Engineer: The target is a DUF2384 domain-containing protein from Rhodoferax sp.

Target sequence: MHSSCQQAPDRARDHQFIAMLDAYRSSGGLARAQEILAMFKRCGGPGVSALARWVVSRELICFEWQAQTWLPVFQFNRRDLTPDLRLRPVFAELTQIYDSWEVATWFSLPNPWLAQRAPVDTLRRDHDAVLEAARAERFALSG

Starting nanobody, numbered sequentially: QVQLVESGGGLVQPGRSLRLSCAASGYDISYYIMAWYRQAPGKQRELVASIAADGDTEYADSVKGRFTISRDNGKNTVYLQMNSLKPEDTAVYYCNVLFHDYWGQGTQVTVSS

Structure prediction before any mutation:
Amino acid sequence: MHSSCQQAPDRARDHQFIAMLDAYRSSGGLARAQEILAMFKRCGGPGVSALARWVVSRELICFEWQAQTWLPVFQFNRRDLTPDLRLRPVFAELTQIYDSWEVATWFSLPNPWLAQRAPVDTLRRDHDAVLEAARAERFALSG
Amino acid sequence: QVQLVESGGGLVQPGRSLRLSCAASGYDISYYIMAWYRQAPGKQRELVASIAADGDTEYADSVKGRFTISRDNGKNTVYLQMNSLKPEDTAVYYCNVLFHDYWGQGTQVTVSS
């Protein structure tokens, strides 16, 4: 199901990826799909095909970098390794204007609607604020 | 290279306490979600506890109130304080960087009379 992940341009994308690695570190980082599937196997988590289905249904966002599929870890519930479905309305807003790479970037950058906090760092405290920030982004860019 | 080393396991009687440690090297744990899993013979690994970078904790229902996960970022170490141990807690306990396939070798905890 890698067809839903957008491929990146050369050098600019490498710099963006490194920036995302730093920004996502405190929320658990970026994981390769291969690592997540290994966790599922060890822990009796969802089946191998579940990850692909969640990406297609936009319950999860993934992107391609250097021939690997990467997923920001904040998207998962820690207890059962399933998608945090509260994110679905946020993804629904953002995917109207952004590809998956751009969505991942948006979550990682300071946001003026969130007092210059990154959306990923705001989610646990105030999911509604993150959704409102996503709505504001879509409204401004849909113009 | 990333290395996680668990210690502190042993054989104890029911009702006693143990403190597990997980020392990390090659990886700064202060920014990641750290977890303790356990595996009894013939079973899959199950989450025991996790602690996020901001200190937020989660626990399995079977250990809530008895176990406490903590971290010391200065020592790059995660702990599991296990009180009121029961025979059902018998397992190999593993330290893990959650959602990354980085595991220690495990430390055996056996609760038996």
């Amino acid at each position: 199901m890698h067809s839903s992940c957008q491929q990146a341009p050369d050098r600019a994308r490498d710099h963006q990826f490194i920036a995302m690695l730093d920004a996502y570190r405190s929320s658990g980082g970026l994981a390769r799909a291969q690592e997540i599937l290994a966790m599922f196997k060890r822990c009796g988590g969802p089946g191998v095909s579940a990850l692909a289905r969640w990406v297609v249904s936009r319950e999860l966002i993934c992107f391609e970098w250097q021939a690997q599929t990467w997923l920001p870890v904040f998207q998962f519930n820690r207890r059962d390794l399933t998608p945090d479905l509260r994110l679905r309305p946020v993804f629904a807003e953002l995917t109207q204007i952004y590809d998956s790479w751009e969505v991942a970037t948006w979550f990682s950058l300071p946001n003026p609607w969130l007092a210059q906090r990154a959306p990923v760092d705001t989610l646990r405290r105030d999911h509604d604020a993150v959704l409102e920030a996503a709505r504001a982004e879509r409204f401004a860019l849909s113009g | 290279q990333v290395q996680l080393v668990e210690s502190g396991g042993g054989l104890v009687q029911p009702g006693r306490s143990l403190r597990l440690s997980c020392a990390a090297s090659g990886y700064d744990i202060s920014y990641y979600i750290m977890a303790w899993y356990r595996q009894a013979p013939g079973k899959q690994r199950e989450l025991v506890a996790s602690i996020a970078a901001d200190g937020d904790t989660e626990y399995a229902d079977s250990v809530k109130g008895r176990f406490t996960i903590s971290r010391d970022n200065g020592k790059n170490t995660v702990y599991l304080q296990m009180n009121s141990l029961k025979p059902e807690d018998t397992a190999v306990y593993y330290c893990n960087v959650l959602f990354h396939d980085y595991w220690g070798q495990g430390t055996q905890v056996t609760v038996s009379s």

Where do they meet?

Analyst: On target helices and loops that mix hydrophobic residues, including M39, V73, F76 and L81, with arginines such as R42, R78, R79 and R124. All structures and binding effects here come from computation, not measurement.

Engineer: The binder's F99, in CDR3, rests against target V73, F76 and L81. Does F99V make the binder less sticky?

Analyst: No, it is predicted to be about equally sticky, so F99 stays. Valine trades target F76 for I36, and binder H100 gains a hydrogen bond to target E35, perhaps offsetting packing lost elsewhere.

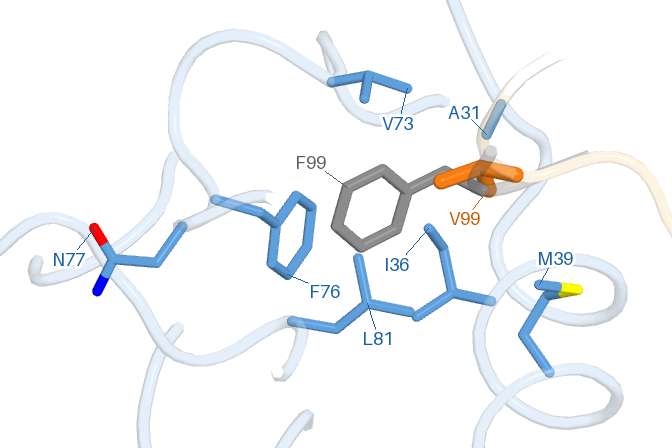
F99V, with the old side chain gray, the new one orange, and target residues including I36, V73, F76 and L81 blue. Only one of the repeated predictions is pictured each time, with dashes for its possible hydrogen bonds; the discussion ignores those that don't recur across predictions.

Engineer: In CDR2, E58 touches target R78 and R79, forming a salt bridge with R78. Does E58W retain, exceed or fall short of the starting binding?

Analyst: It falls far short in the prediction, and no reliable pose emerges. Exchanging a negative charge for a bulky ring probably suits those arginines poorly.

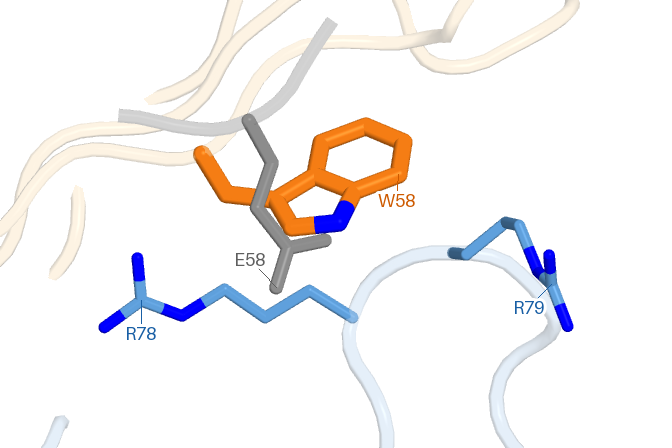
E58W beside target R78 and R79.

Engineer: Also in CDR2, A53 contacts target S26, and Y59 grazes target R79. Does A53V/Y59D improve complementarity?

Analyst: Yes, predicted binding improves, making this the best design so far. V53 still meets S26, D59 makes a backbone hydrogen bond to R79, and binder S50 gains a hydrogen bond to target R78. Added negative charge may suit this basic patch, but neither replacement can be credited alone.

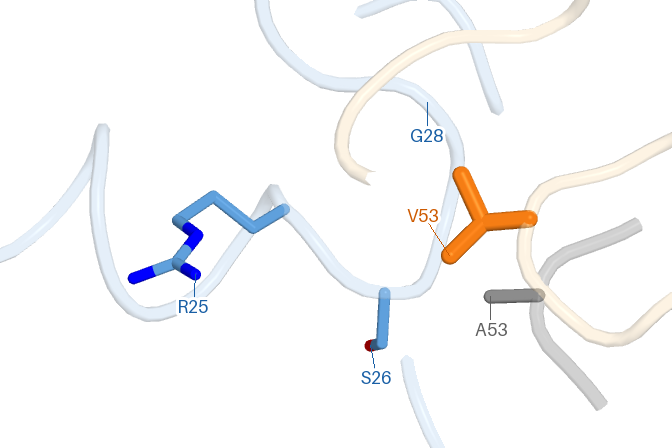
A53V beside target R25, S26 and G28.

Engineer: L98 in CDR3 lies against target R78. Suppose I introduce L98M: what happens to binding?

Analyst: Computed binding increases, and M98 is carried forward. It touches the same arginine, so the contacts don't explain the gain. Flexible methionine may simply fit along that side chain better.

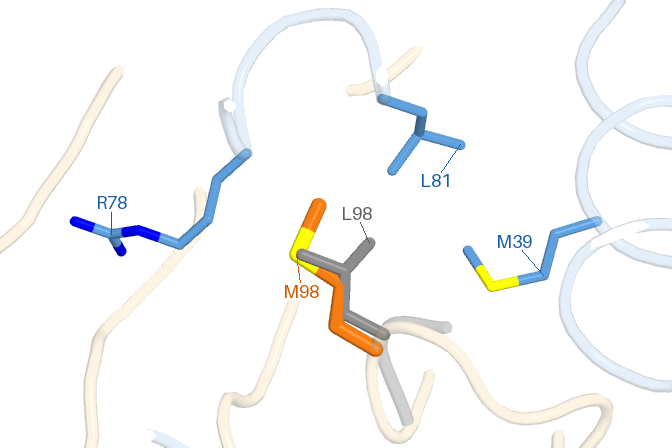
L98M among target M39, R78 and L81.

Engineer: Y31 in CDR1 leans on target R25, while binder S50 has that hydrogen bond to R78. Is the Y31W/S50R mutant less sticky?

Analyst: Yes, it is predicted to be far less sticky. W31 keeps the R25 contact, but R50 puts a positive charge against target R78, which loses interactions with binder I33 and D56. Repulsion is plausible, though the replacements' effects cannot be separated.

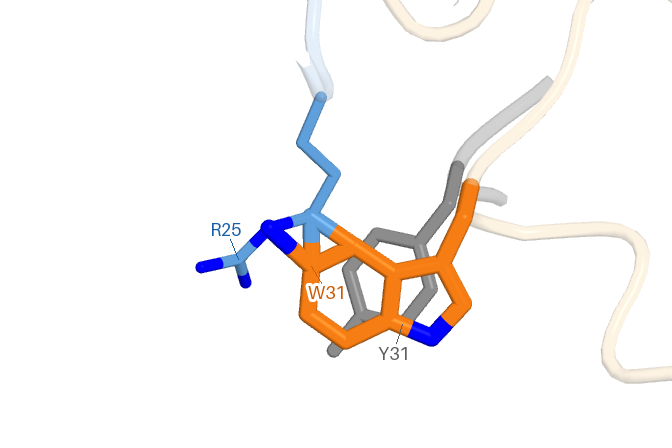
Y31W beside target R25.

Engineer: I33 in CDR1 touches target G28 and R78. Does I33F match, exceed or fall short of the best design so far?

Analyst: It roughly matches it in modelled binding, so I33 stays. The ring also reaches target S27 and V73, without evident benefit.

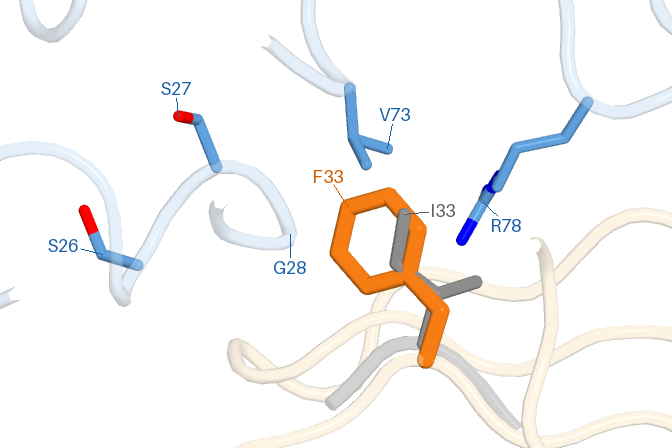
I33F among target S27, G28, V73 and R78.

Engineer: Back in CDR2, S50 bonds to target R78 and V53 meets target S26. Does S50V/V53T improve the fit?

Analyst: No, predicted binding worsens greatly, leaving no dependable pose. Valine lacks serine's hydrogen-bonding hydroxyl, and threonine makes position 53 more polar; either could contribute.

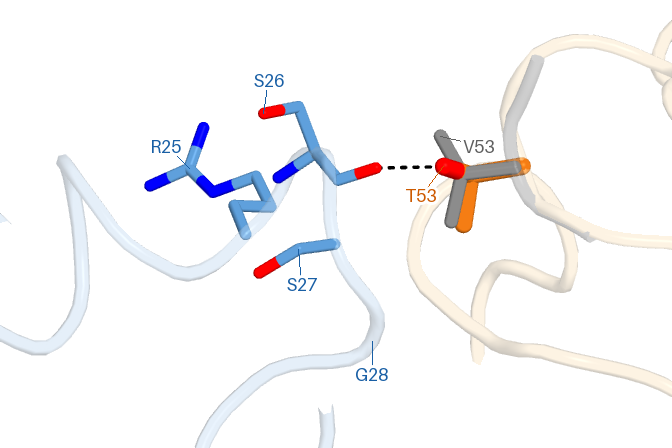
V53T beside target R25, S26, S27 and G28.

Engineer: I51 in CDR2 only brushes target R78. D101 in CDR3 contacts target E35 and A38 and forms a salt bridge with R42. What happens with I51T/D101L?

Analyst: Binding is expected to drop sharply, and the pose is uncertain. Leucine cannot form that salt bridge, a likely cost, although T51 might also disturb the nanobody's own packing.

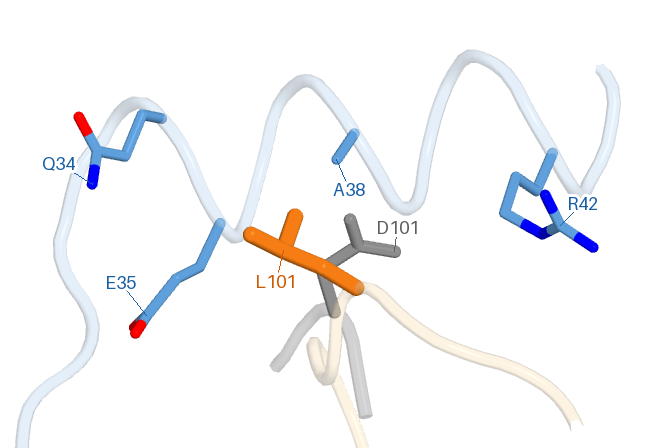
D101L near target E35, A38 and R42.

Engineer: D56 in CDR2 forms salt bridges with target R78 and R124, plus a backbone hydrogen bond to R78. Does D56E reduce stickiness?

Analyst: No, predicted stickiness is about equal, and D56 stays. The longer glutamate loses the R78 salt bridge but keeps the other two interactions, which apparently suffice.

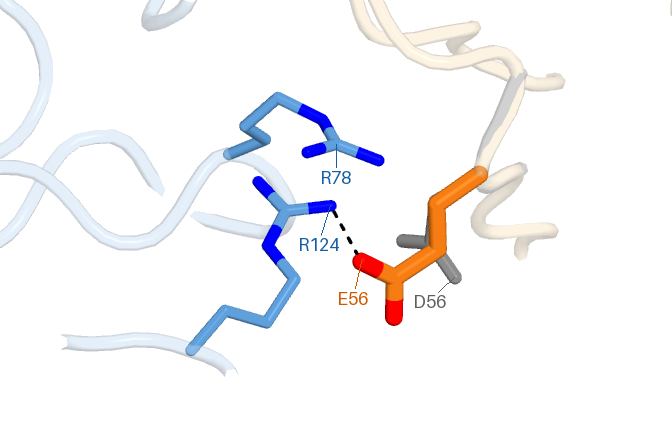
D56E with target R78 and R124.

Engineer: Binder F99 still sits against target V73, F76 and L81. On the best design so far, does F99V retain, raise or lower binding?

Analyst: It lowers predicted binding greatly. Valine again loses F76, now without reaching target I36, and binder D56 loses its backbone hydrogen bond to target R78. Tolerance of a smaller side chain seems to depend on the surrounding design.

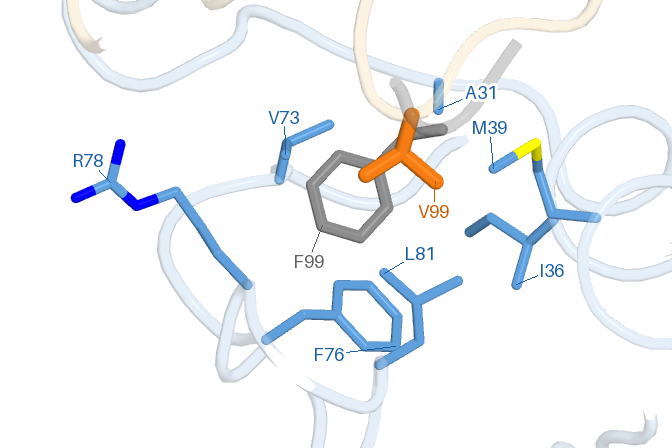
F99V among target I36, V73, F76 and L81.

Engineer: D54 in CDR2 has a salt bridge with target R124. Does D54A improve complementarity?

Analyst: No, computed binding worsens. Alanine hardly reaches R124, and losing the charge pair is the likely cause.

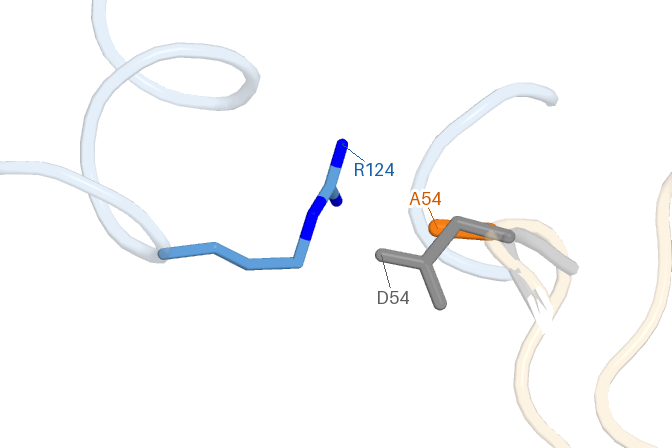
D54A beside target R124.

Engineer: Suppose I introduce F99M, where the binder's ring meets target V73, F76 and L81. What happens to binding?

Analyst: It is predicted to decrease. Methionine keeps those partners and adds target I36, so its contacts alone don't explain the decline. A flat, rigid ring may fill this space better.

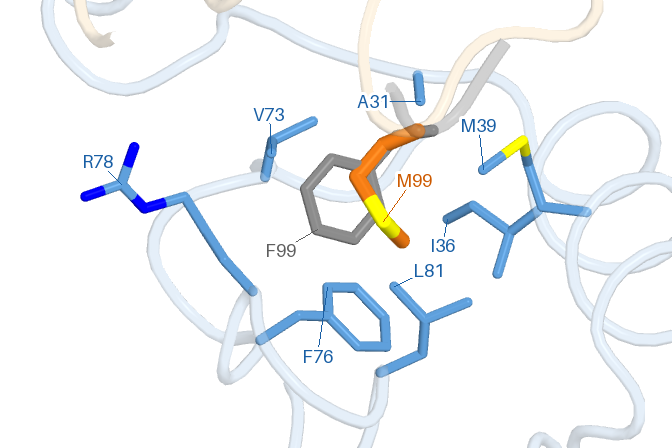
F99M among target I36, V73, F76 and L81.

Engineer: With F99Y, at that same hydrophobic patch, does the binder become less sticky?

Analyst: No, the mutant is modelled as about equally sticky, and F99 stays. Tyrosine keeps the ring's partners and adds target F40, while contacts elsewhere come and go. That fits a preference for an aromatic ring in this design.

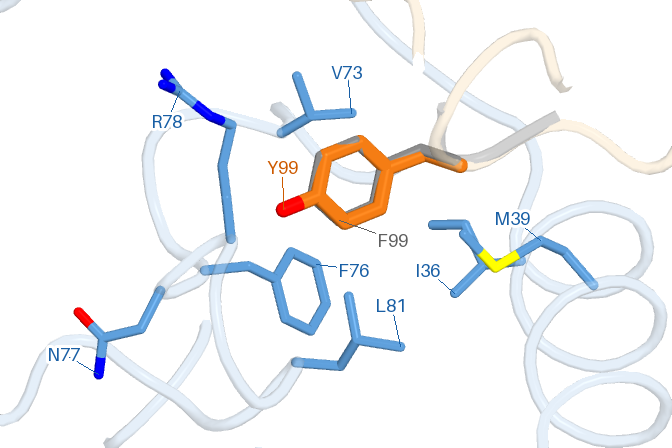
F99Y among target M39, V73, F76 and L81.

Engineer: H100 in CDR3 touches target A31 and E35, hydrogen-bonding to the latter. Does H100G retain, exceed or fall short of the binding of the best design so far?

Analyst: Its predicted binding falls far short. Glycine merely grazes target M39, and neighboring binder D101 loses its salt bridge with target R42. Removing the side chain probably costs both direct contact and loop shape.

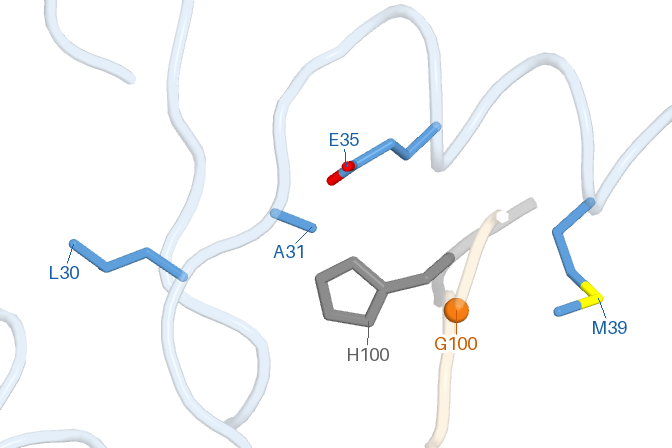
H100G near target A31, E35 and M39.

Engineer: Does H100R, replacing that same histidine beside target A31 and E35, improve complementarity?

Analyst: Yes, predicted binding improves, and R100 is kept. It still touches A31 and exchanges the E35 hydrogen bond for bonds to the target backbone at G28 and L30. Arginine's reach and hydrogen-bond donors probably suit those backbone carbonyls.

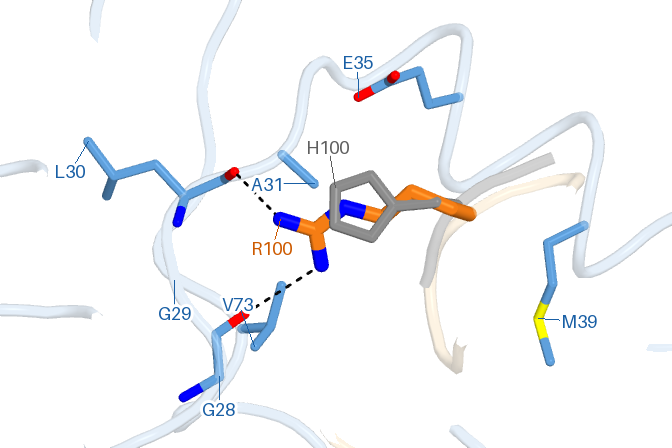
H100R near target G28, L30, A31 and E35.

Engineer: Which design is best overall?

Analyst: The one carrying A53V/Y59D/L98M/H100R. It is predicted to bind far better than the starting nanobody, with a confidently modelled interface.

Final sequence: QVQLVESGGGLVQPGRSLRLSCAASGYDISYYIMAWYRQAPGKQRELVASIAVDGDTEDADSVKGRFTISRDNGKNTVYLQMNSLKPEDTAVYYCNVMFRDYWGQGTQVTVSS

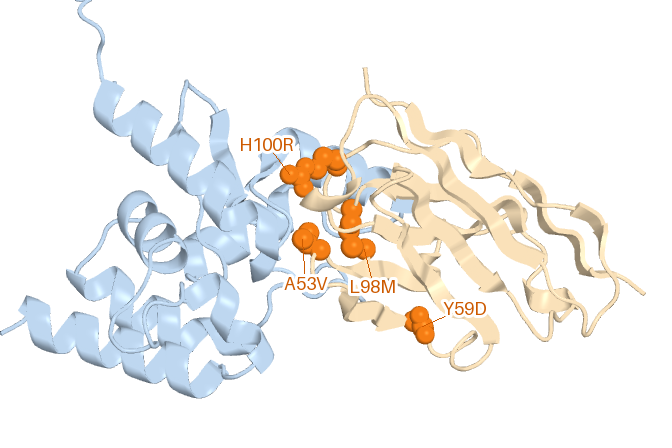
The final complex, with the target pale blue, the binder pale orange, and side chains that differ from the start as orange spheres.

Engineer: What does this target want from a binder?

Analyst: The predictions favor acidic residues facing its arginines: binder D54 at target R124, D56 and E58 at R78, D59 and D61 at R79, and D101 at R42. Support is clearest at 54 and 58, while 56 accepts either acid. Positions 59 and 101 change only in paired replacements, and 61 is untested, as are framework Y37 and W103, which cover target M39.

In CDR3, they favor methionine at 98 along target R78, phenylalanine or tyrosine at 99 against target V73, F76 and L81, and arginine at 100 reaching the target backbone.

They argue against removing the acids at binder 54 and 58, against glycine at 100, and against valine or methionine at 99 in the improved design. More tentatively, they favor keeping a small, polar serine at 50 and avoiding positive charge beside target R78.